# A nanobody against a bacterial ATPase

The target was an ATPase from the Paenibacillaceae, possibly just one domain of it. The site combined a largely helical stretch near its N-terminus with the end of its C-terminal helix.

Target sequence: MTTEKPVGLTASVGYQIGVRRTIPVETKHVWDFFLSPEGLSIWLGDIQHLPMQKGQSFQTKDGRSGELRVVKPGGHVRMSWKKADWEEPSTLQVRFLTPSPEKTTISFHQEKLADADTREEMKEHWEQALAKIEAALR

The starting binder was a 113-residue nanobody: DVQLQASGGGSVQAGGSLRLSCVASQNISTIINMGWYRQVPGSQRERVALIYGSFKLYAGSVEGRFTISRDNAKNSIYLQMNNLKPEDSAVYYCRALVEKEYWGQGTQVTVSS

Backbone model:
Amino acid sequence: MTTEKPVGLTASVGYQIGVRRTIPVETKHVWDFFLSPEGLSIWLGDIQHLPMQKGQSFQTKDGRSGELRVVKPGGHVRMSWKKADWEEPSTLQVRFLTPSPEKTTISFHQEKLADADTREEMKEHWEQALAKIEAALR
Amino acid sequence: DVQLQASGGGSVQAGGSLRLSCVASQNISTIINMGWYRQVPGSQRERVALIYGSFKLYAGSVEGRFTISRDNAKNSIYLQMNNLKPEDSAVYYCRALVEKEYWGQGTQVTVSS
């Protein structure tokens, strides 16, 4: 017997998480760091270069992979994103907002996560990435 | 604990150059995050230049004029300051970020017009 009206927040897009942090660094520097080898190692994985072109795929040495779906330099990146042992990719969106000329807000939003435990793991991952990026550019 | 000693400050005419040095008490090859900061009396300390691995970042007011560099063999970072302006006058501090922030004692730079 199935329930007539399942009440799930995750039915169509899976589990999702959003985290953000504002840092006192100009957006061009945050963007340049985010895509540097050092920045990529903080948030993405063991990779030297992320191809910033719609339709391009990437693979890190530590098992992260995906495909770029939207690329707006200095503003917005959307990609599929998975770990090697995941059955299905998630969708990751990174936005760079400029609340003032000397500040940048980095916003991670991830959806299509398989379960609540994975969502909590990813929340911690993005929070730690944001903290490390802030410390790196302080 | 990391001990940092900054040197190379002094007085120079506008348009001149100085090179600041910061020597660490330990091997800096394991310290990924180092930088130069400056402070004038009555103001907060501001970031001038940062080196994080191979990534470098400069304050807009010094971009194109200052260069940060690292020499692991000498346990040092440097700040080459060219085309100095009176507005660059300040005490310059080096910083290493490991488990916490470590600061040098500072070196005075004075640029006369």

All structures and changes in binding here were computed, and none was measured. Numbering runs sequentially along each chain, without an antibody scheme.

At the start, the binder's CDR2 lay across the target's H29, D32, F33, E38, A136 and L137, while binder residues N33, Y37 and R47 hydrogen-bonded to the target's C-terminal backbone. Each trial edited the binder that was best so far, called the template.

## CDR3 and the target's C-terminus

Trial 1, R95E, reversed the charge of a residue that grazed the target's R138. It was predicted to impair binding. E95 formed a salt bridge with R138, but the binder's Y37 and Y58 lost hydrogen bonds to the target's backbone. The new ion pair apparently did not repay those losses.

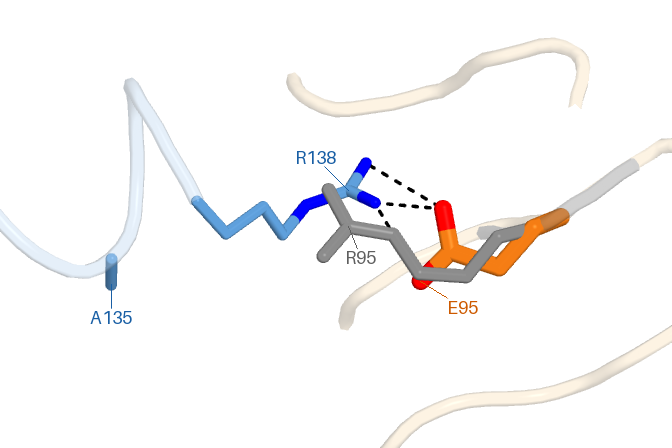
R95E beside the target's A135 and R138, with the old side chain gray, the new one orange and target residues blue. The close-ups each come from a single predicted structure, whose polar contacts are dashed; only those that persist from model to model count as bonds in the text.

Trial 2, E101D, shortened another side chain at the fringe of the target's R138. The predicted effect was neutral, and the template stayed. D101 made no lasting contact, so there was probably little at stake here.

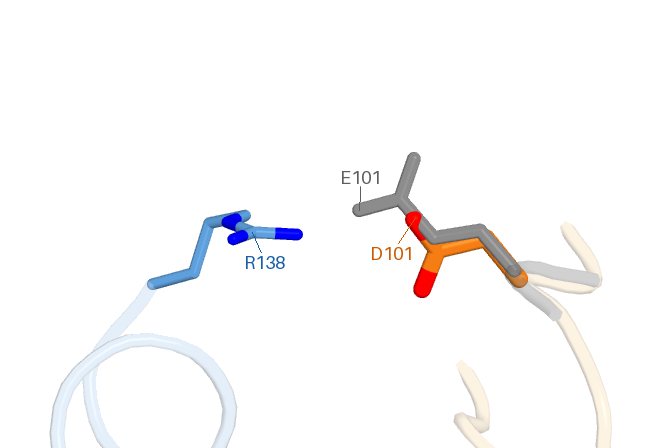
E101D with the target's R138.

Trial 3, L97Y, replaced a leucine that only brushed the target's A135. This was predicted to improve binding. Y97 packed against A135 and R138 and hydrogen-bonded to R138, as did the binder's N33, although Y37 and S54 each gave up a hydrogen bond. Tyrosine's longer reach and polar tip likely suited this partly charged edge. The design became the template.

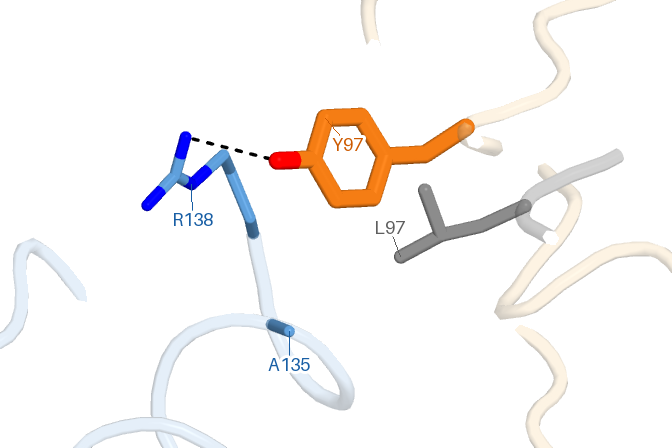
L97Y with the target's A135 and R138.

## CDR2 and the paired helices

Trial 4, Y58D, changed a residue whose backbone hydrogen-bonded to the target's H29. The predicted effect was negative. That bond survived, but the binder's N33, R95 and Y97 lost their hydrogen bonds to the target's R138, while Y37 and S54 regained theirs. The added charge may have nudged the binder, though the contacts did not show how.

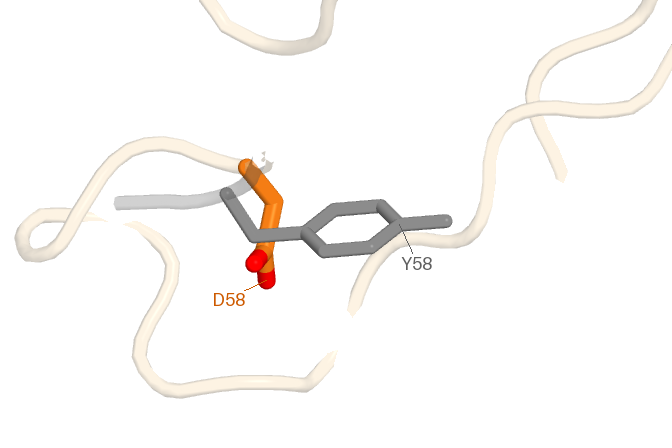
Y58D, with no target residue close enough to be drawn.

Trial 5 combined I32V/L50T/F55L. I32 had rested on the target's A135, L50 on L137, and F55 on D32, F33, S36 and L137. Together the edits were predicted to impair binding severely, and no reliable binding mode emerged. Each made a nonpolar side chain smaller, plausibly hollowing out the interface, but this trial could not apportion the blame.

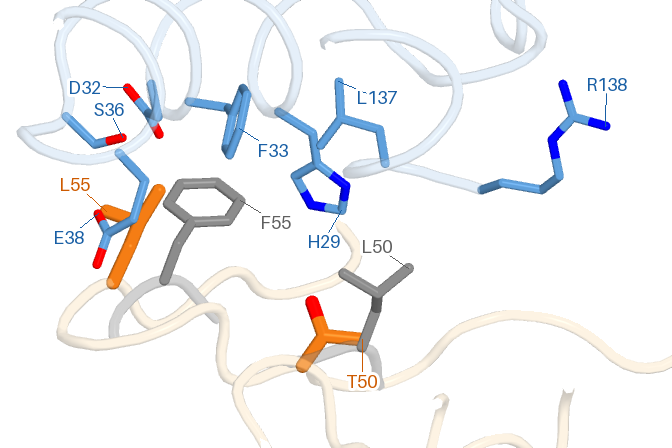
F55L and L50T with target residues including D32, F33, S36 and L137.

Trial 6, Y58P, returned to the residue that held the target's H29 through its backbone. Predicted binding was essentially unchanged, so the template stayed. Proline, which has no backbone NH, merely skimmed H29. The binder's L57 gained packing on the target's V25 and L137, while F55 lost some of its own. Neither the tyrosine ring nor that hydrogen bond seemed essential.

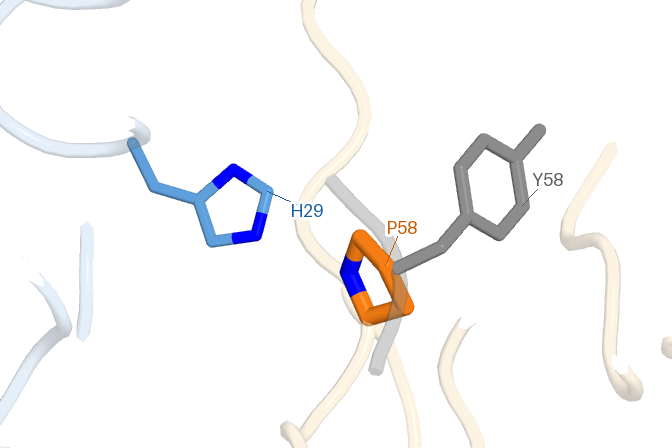
Y58P with the target's H29.

Trial 7, Y52F/Y58F/Y97H, changed the tyrosines that met the target's F33, E38 and A136, its H29, and its A135 and R138, respectively. The combination was predicted to impair binding. F52 kept the same packing partners, F58 lost the bond to H29, and H97 retained only a faint contact with A135. Given trials 3 and 6, position 97 was a likely culprit, though it was not isolated.

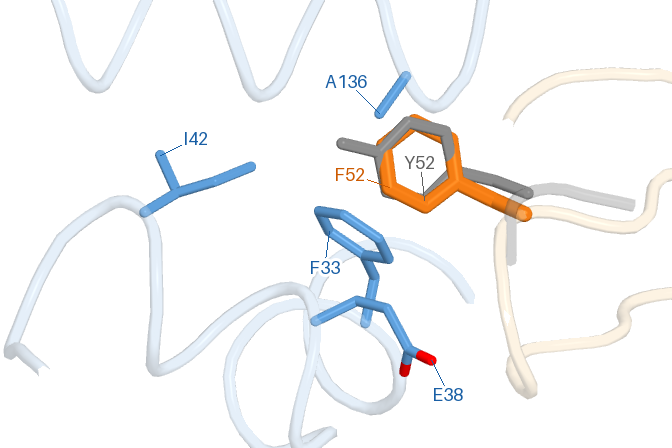
Y52F with the target's F33, E38, I42 and A136.

Trial 8, L57Q, put an amide in place of a leucine packed against the target's H29. The predicted effect was strongly negative. Q57 hydrogen-bonded to the backbone of the target's P24 and E26 and leaned on V25, but the whole binder shifted. Its L50 left the target's L137, and its N33 lost bonds to A135 and R138. The new polar contacts seemed to come at the expense of the original fit.

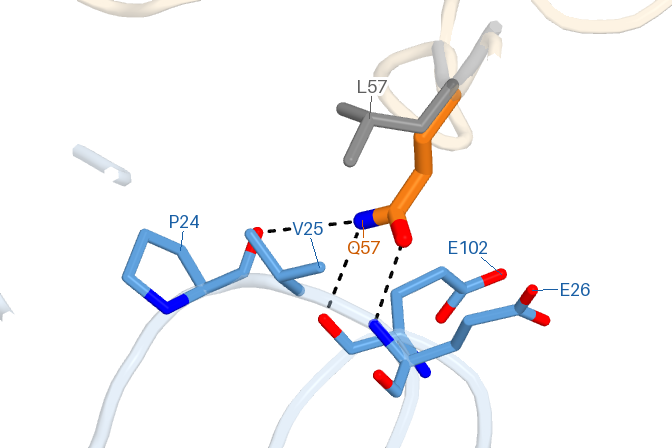
L57Q with the target's P24, V25 and E26, the old binder laid onto the new pose.

Trial 9 made F55L alone, replacing the ring that lay on the target's D32, F33, S36 and L137. It was predicted to impair binding greatly, leaving no dependable model of the complex. Leucine is also hydrophobic, so the ring's size and flat shape probably mattered. This edit by itself could have accounted for trial 5.

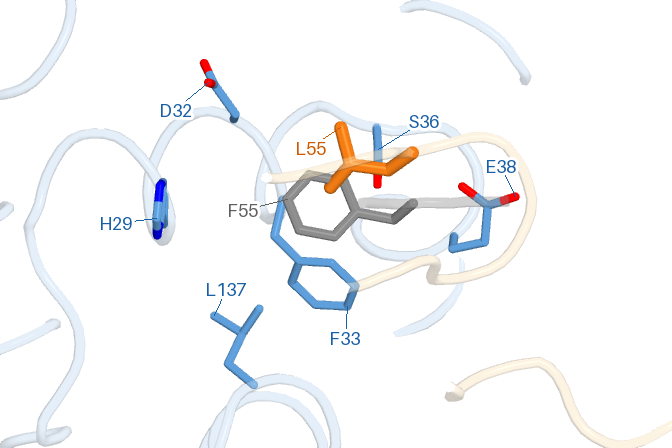
F55L with target residues including D32, F33, S36 and L137.

Trial 10, L50N, altered the leucine seated on the target's L137. The predicted effect was large and negative. N50 no longer packed there and only grazed R138, and the binder's Y58 lost its bond to H29. Asparagine is close to leucine in size, which suggested that polarity was the problem on this nonpolar patch.

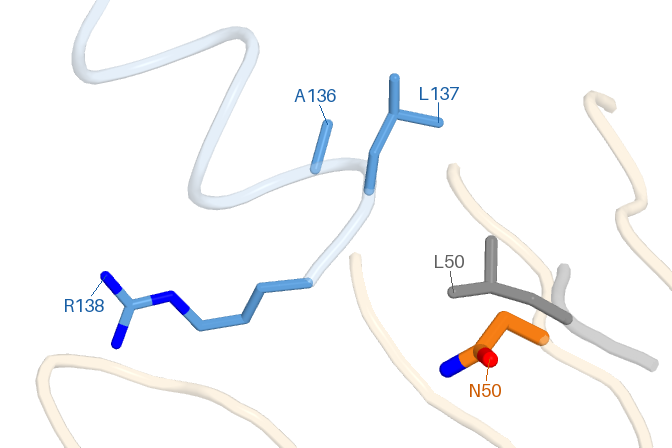
L50N with the target's A136, L137 and R138.

## Across the CDR loops

Trial 11 brought S29N/G53L/L57M. The binder's S29 had no regular partner, G53 sat just within reach of the target's E38, and L57 lay on H29. These edits were predicted to improve binding. N29 still made no steady contact, but L53 packed on E38, as did the binder's F55, and M57 spanned the target's V25, H29 and L137. Added nonpolar packing was the likely reason, though no single edit could be credited. All three entered the template.

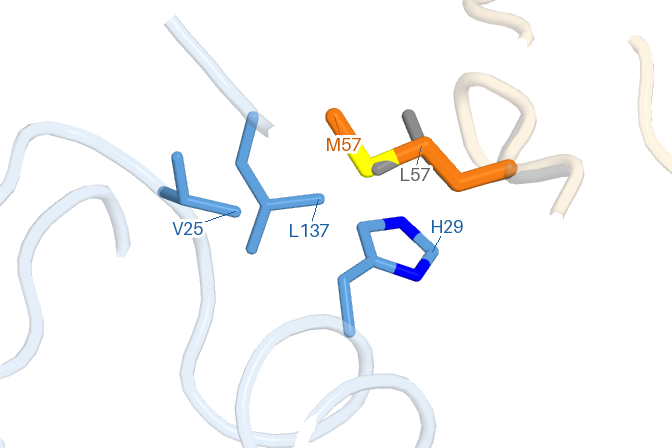
L57M with the target's V25, H29 and L137.

Trial 12 was L50D/S54Y/Y58I. L50 had packed on the target's L137, while the backbones of S54 and Y58 bonded to E38 and H29. A steep negative effect was predicted, and the binder found no convincing placement. A charge against L137 was suspect after trial 10, although the bulky Y54 or the change at 58 may have contributed.

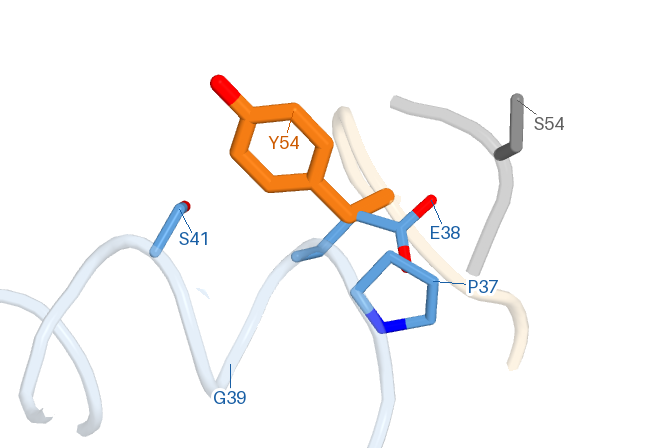
S54Y with the target's P37, E38, G39 and S41, the variant laid onto the earlier design's pose.

Trial 13, L50D/Y52F/S54L, changed L50 on the target's L137, Y52 on F33, E38 and A136, and S54, bonded to E38. It was predicted to impair binding sharply, again without a trustworthy pose. Both this and trial 12 charged position 50 and enlarged position 54, so those explanations could not be separated.

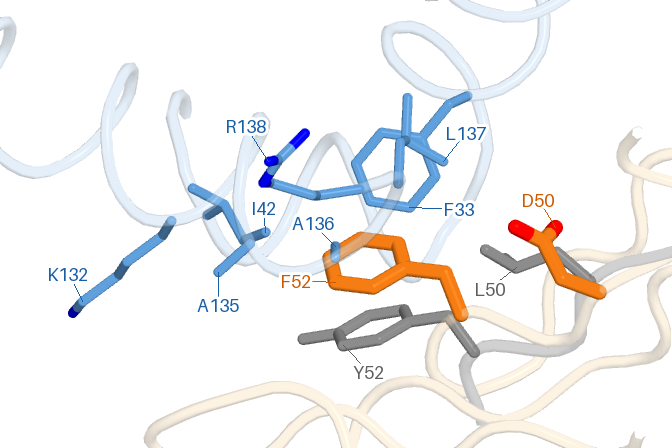
Y52F and L50D with target residues including F33, A136 and L137, the variant laid onto the earlier design's pose.

Trial 14, V98G/K100R/E101D, edited CDR3 residues that had no persistent contact with the target. The predicted effect was negligible, and the template was kept. The replacements made no such contact either, suggesting that this stretch lay outside the interface.

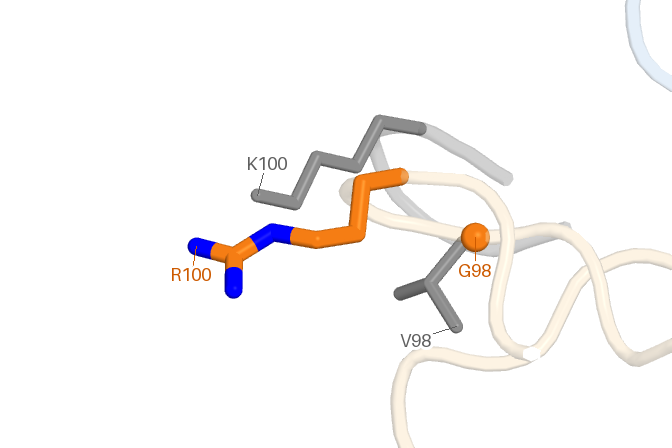
V98G and K100R, with no target residue close enough to be drawn.

Trial 15 was N33S/L50M/F55S. The binder's N33 had bonded to the backbone of the target's A135, A136 and R138, L50 sat on L137, and F55 covered D32, F33, S36, E38 and L137. The predicted effect was heavily negative. In a shifted pose, S33 held only A136, M50 still packed on L137, and S55 lost steady contact altogether. Removing the ring was probably enough, although the shorter residue at 33 may have added to the cost.

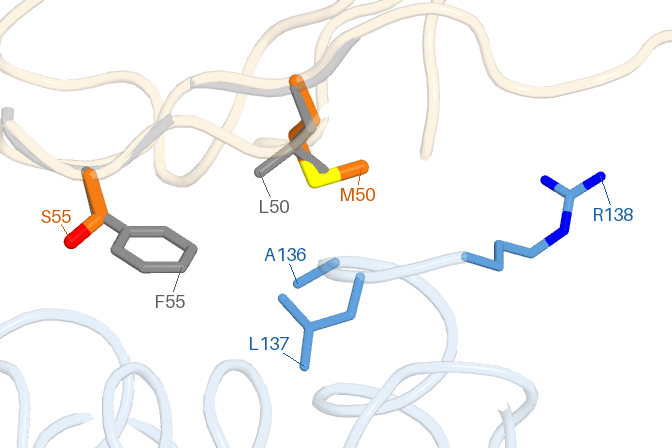
F55S and L50M with the target's A136, L137 and R138, the old binder laid onto the new pose.

Trial 16, F55V, changed only the phenylalanine that packed on the target's D32, F33, S36, E38 and L137. This edit was predicted to impair binding drastically, and the complex could not be modelled with confidence. Valine, like leucine, was presumably too small to bridge the helices.

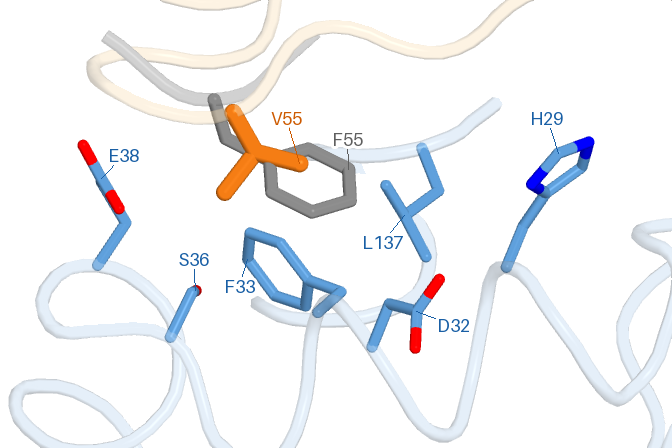
F55V with target residues including D32, F33, E38 and L137, the variant laid onto the earlier design's pose.

Trial 17, L50I/Y52L/M57W, replaced L50 on the target's L137, Y52 on F33, E38 and A136, and M57 on V25, H29 and L137. The predicted effect was profoundly negative, with no credible binding arrangement. Every replacement was hydrophobic, so shape was the likelier issue, whether the altered branching at 50, the missing ring at 52 or the bulk at 57.

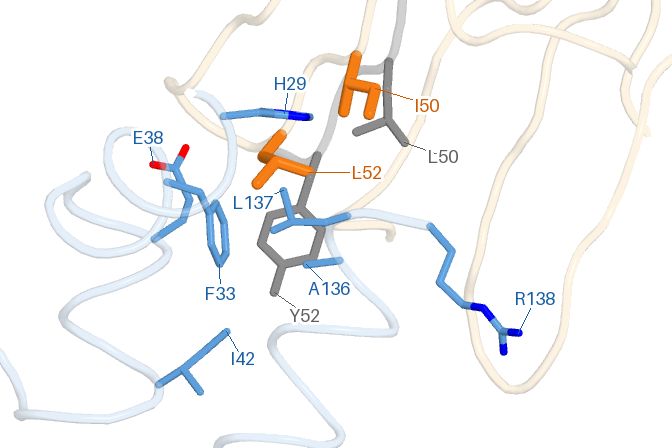
Y52L and L50I with target residues including F33, E38, A136 and L137.

## The whole interface

The best design was the template from trial 11, carrying S29N/G53L/L57M/L97Y. It was predicted to improve binding over the start, and its interface was modelled with confidence.

Final sequence: DVQLQASGGGSVQAGGSLRLSCVASQNINTIINMGWYRQVPGSQRERVALIYLSFKMYAGSVEGRFTISRDNAKNSIYLQMNNLKPEDSAVYYCRAYVEKEYWGQGTQVTVSS

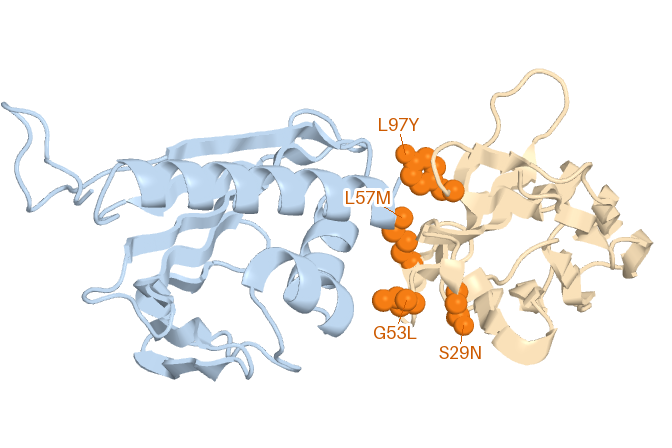
The final complex, with the target pale blue, the binder pale orange and side chains that differ from the start as orange spheres.

The predictions favored a well-fitted nonpolar core in CDR2. Its clearest requirements were the binder's F55, spread across the target's D32, F33, S36, E38 and L137, and a nonpolar residue at 50, with leucine unbeaten against L137. Y52 supplied another ring, though it was never edited alone. As part of a joint edit, a flexible methionine at 57 and leucine at 53 were favored around this core.

At the target's C-terminus, the predictions favored tyrosine at binder position 97 beside A135, with the binder's N33 and R95 bonding to the target's backbone. At the other edge, framework R47 paired with the target's E26. Binder positions 98, 100 and 101 tolerated the edits tried, and 58 accepted proline.

The predictions argued against shrinking F55, putting polar residues at 50 or 57, and placing acids at 58 or 95. A new hydrogen bond or salt bridge was no benefit in these models when established contacts were lost along with it.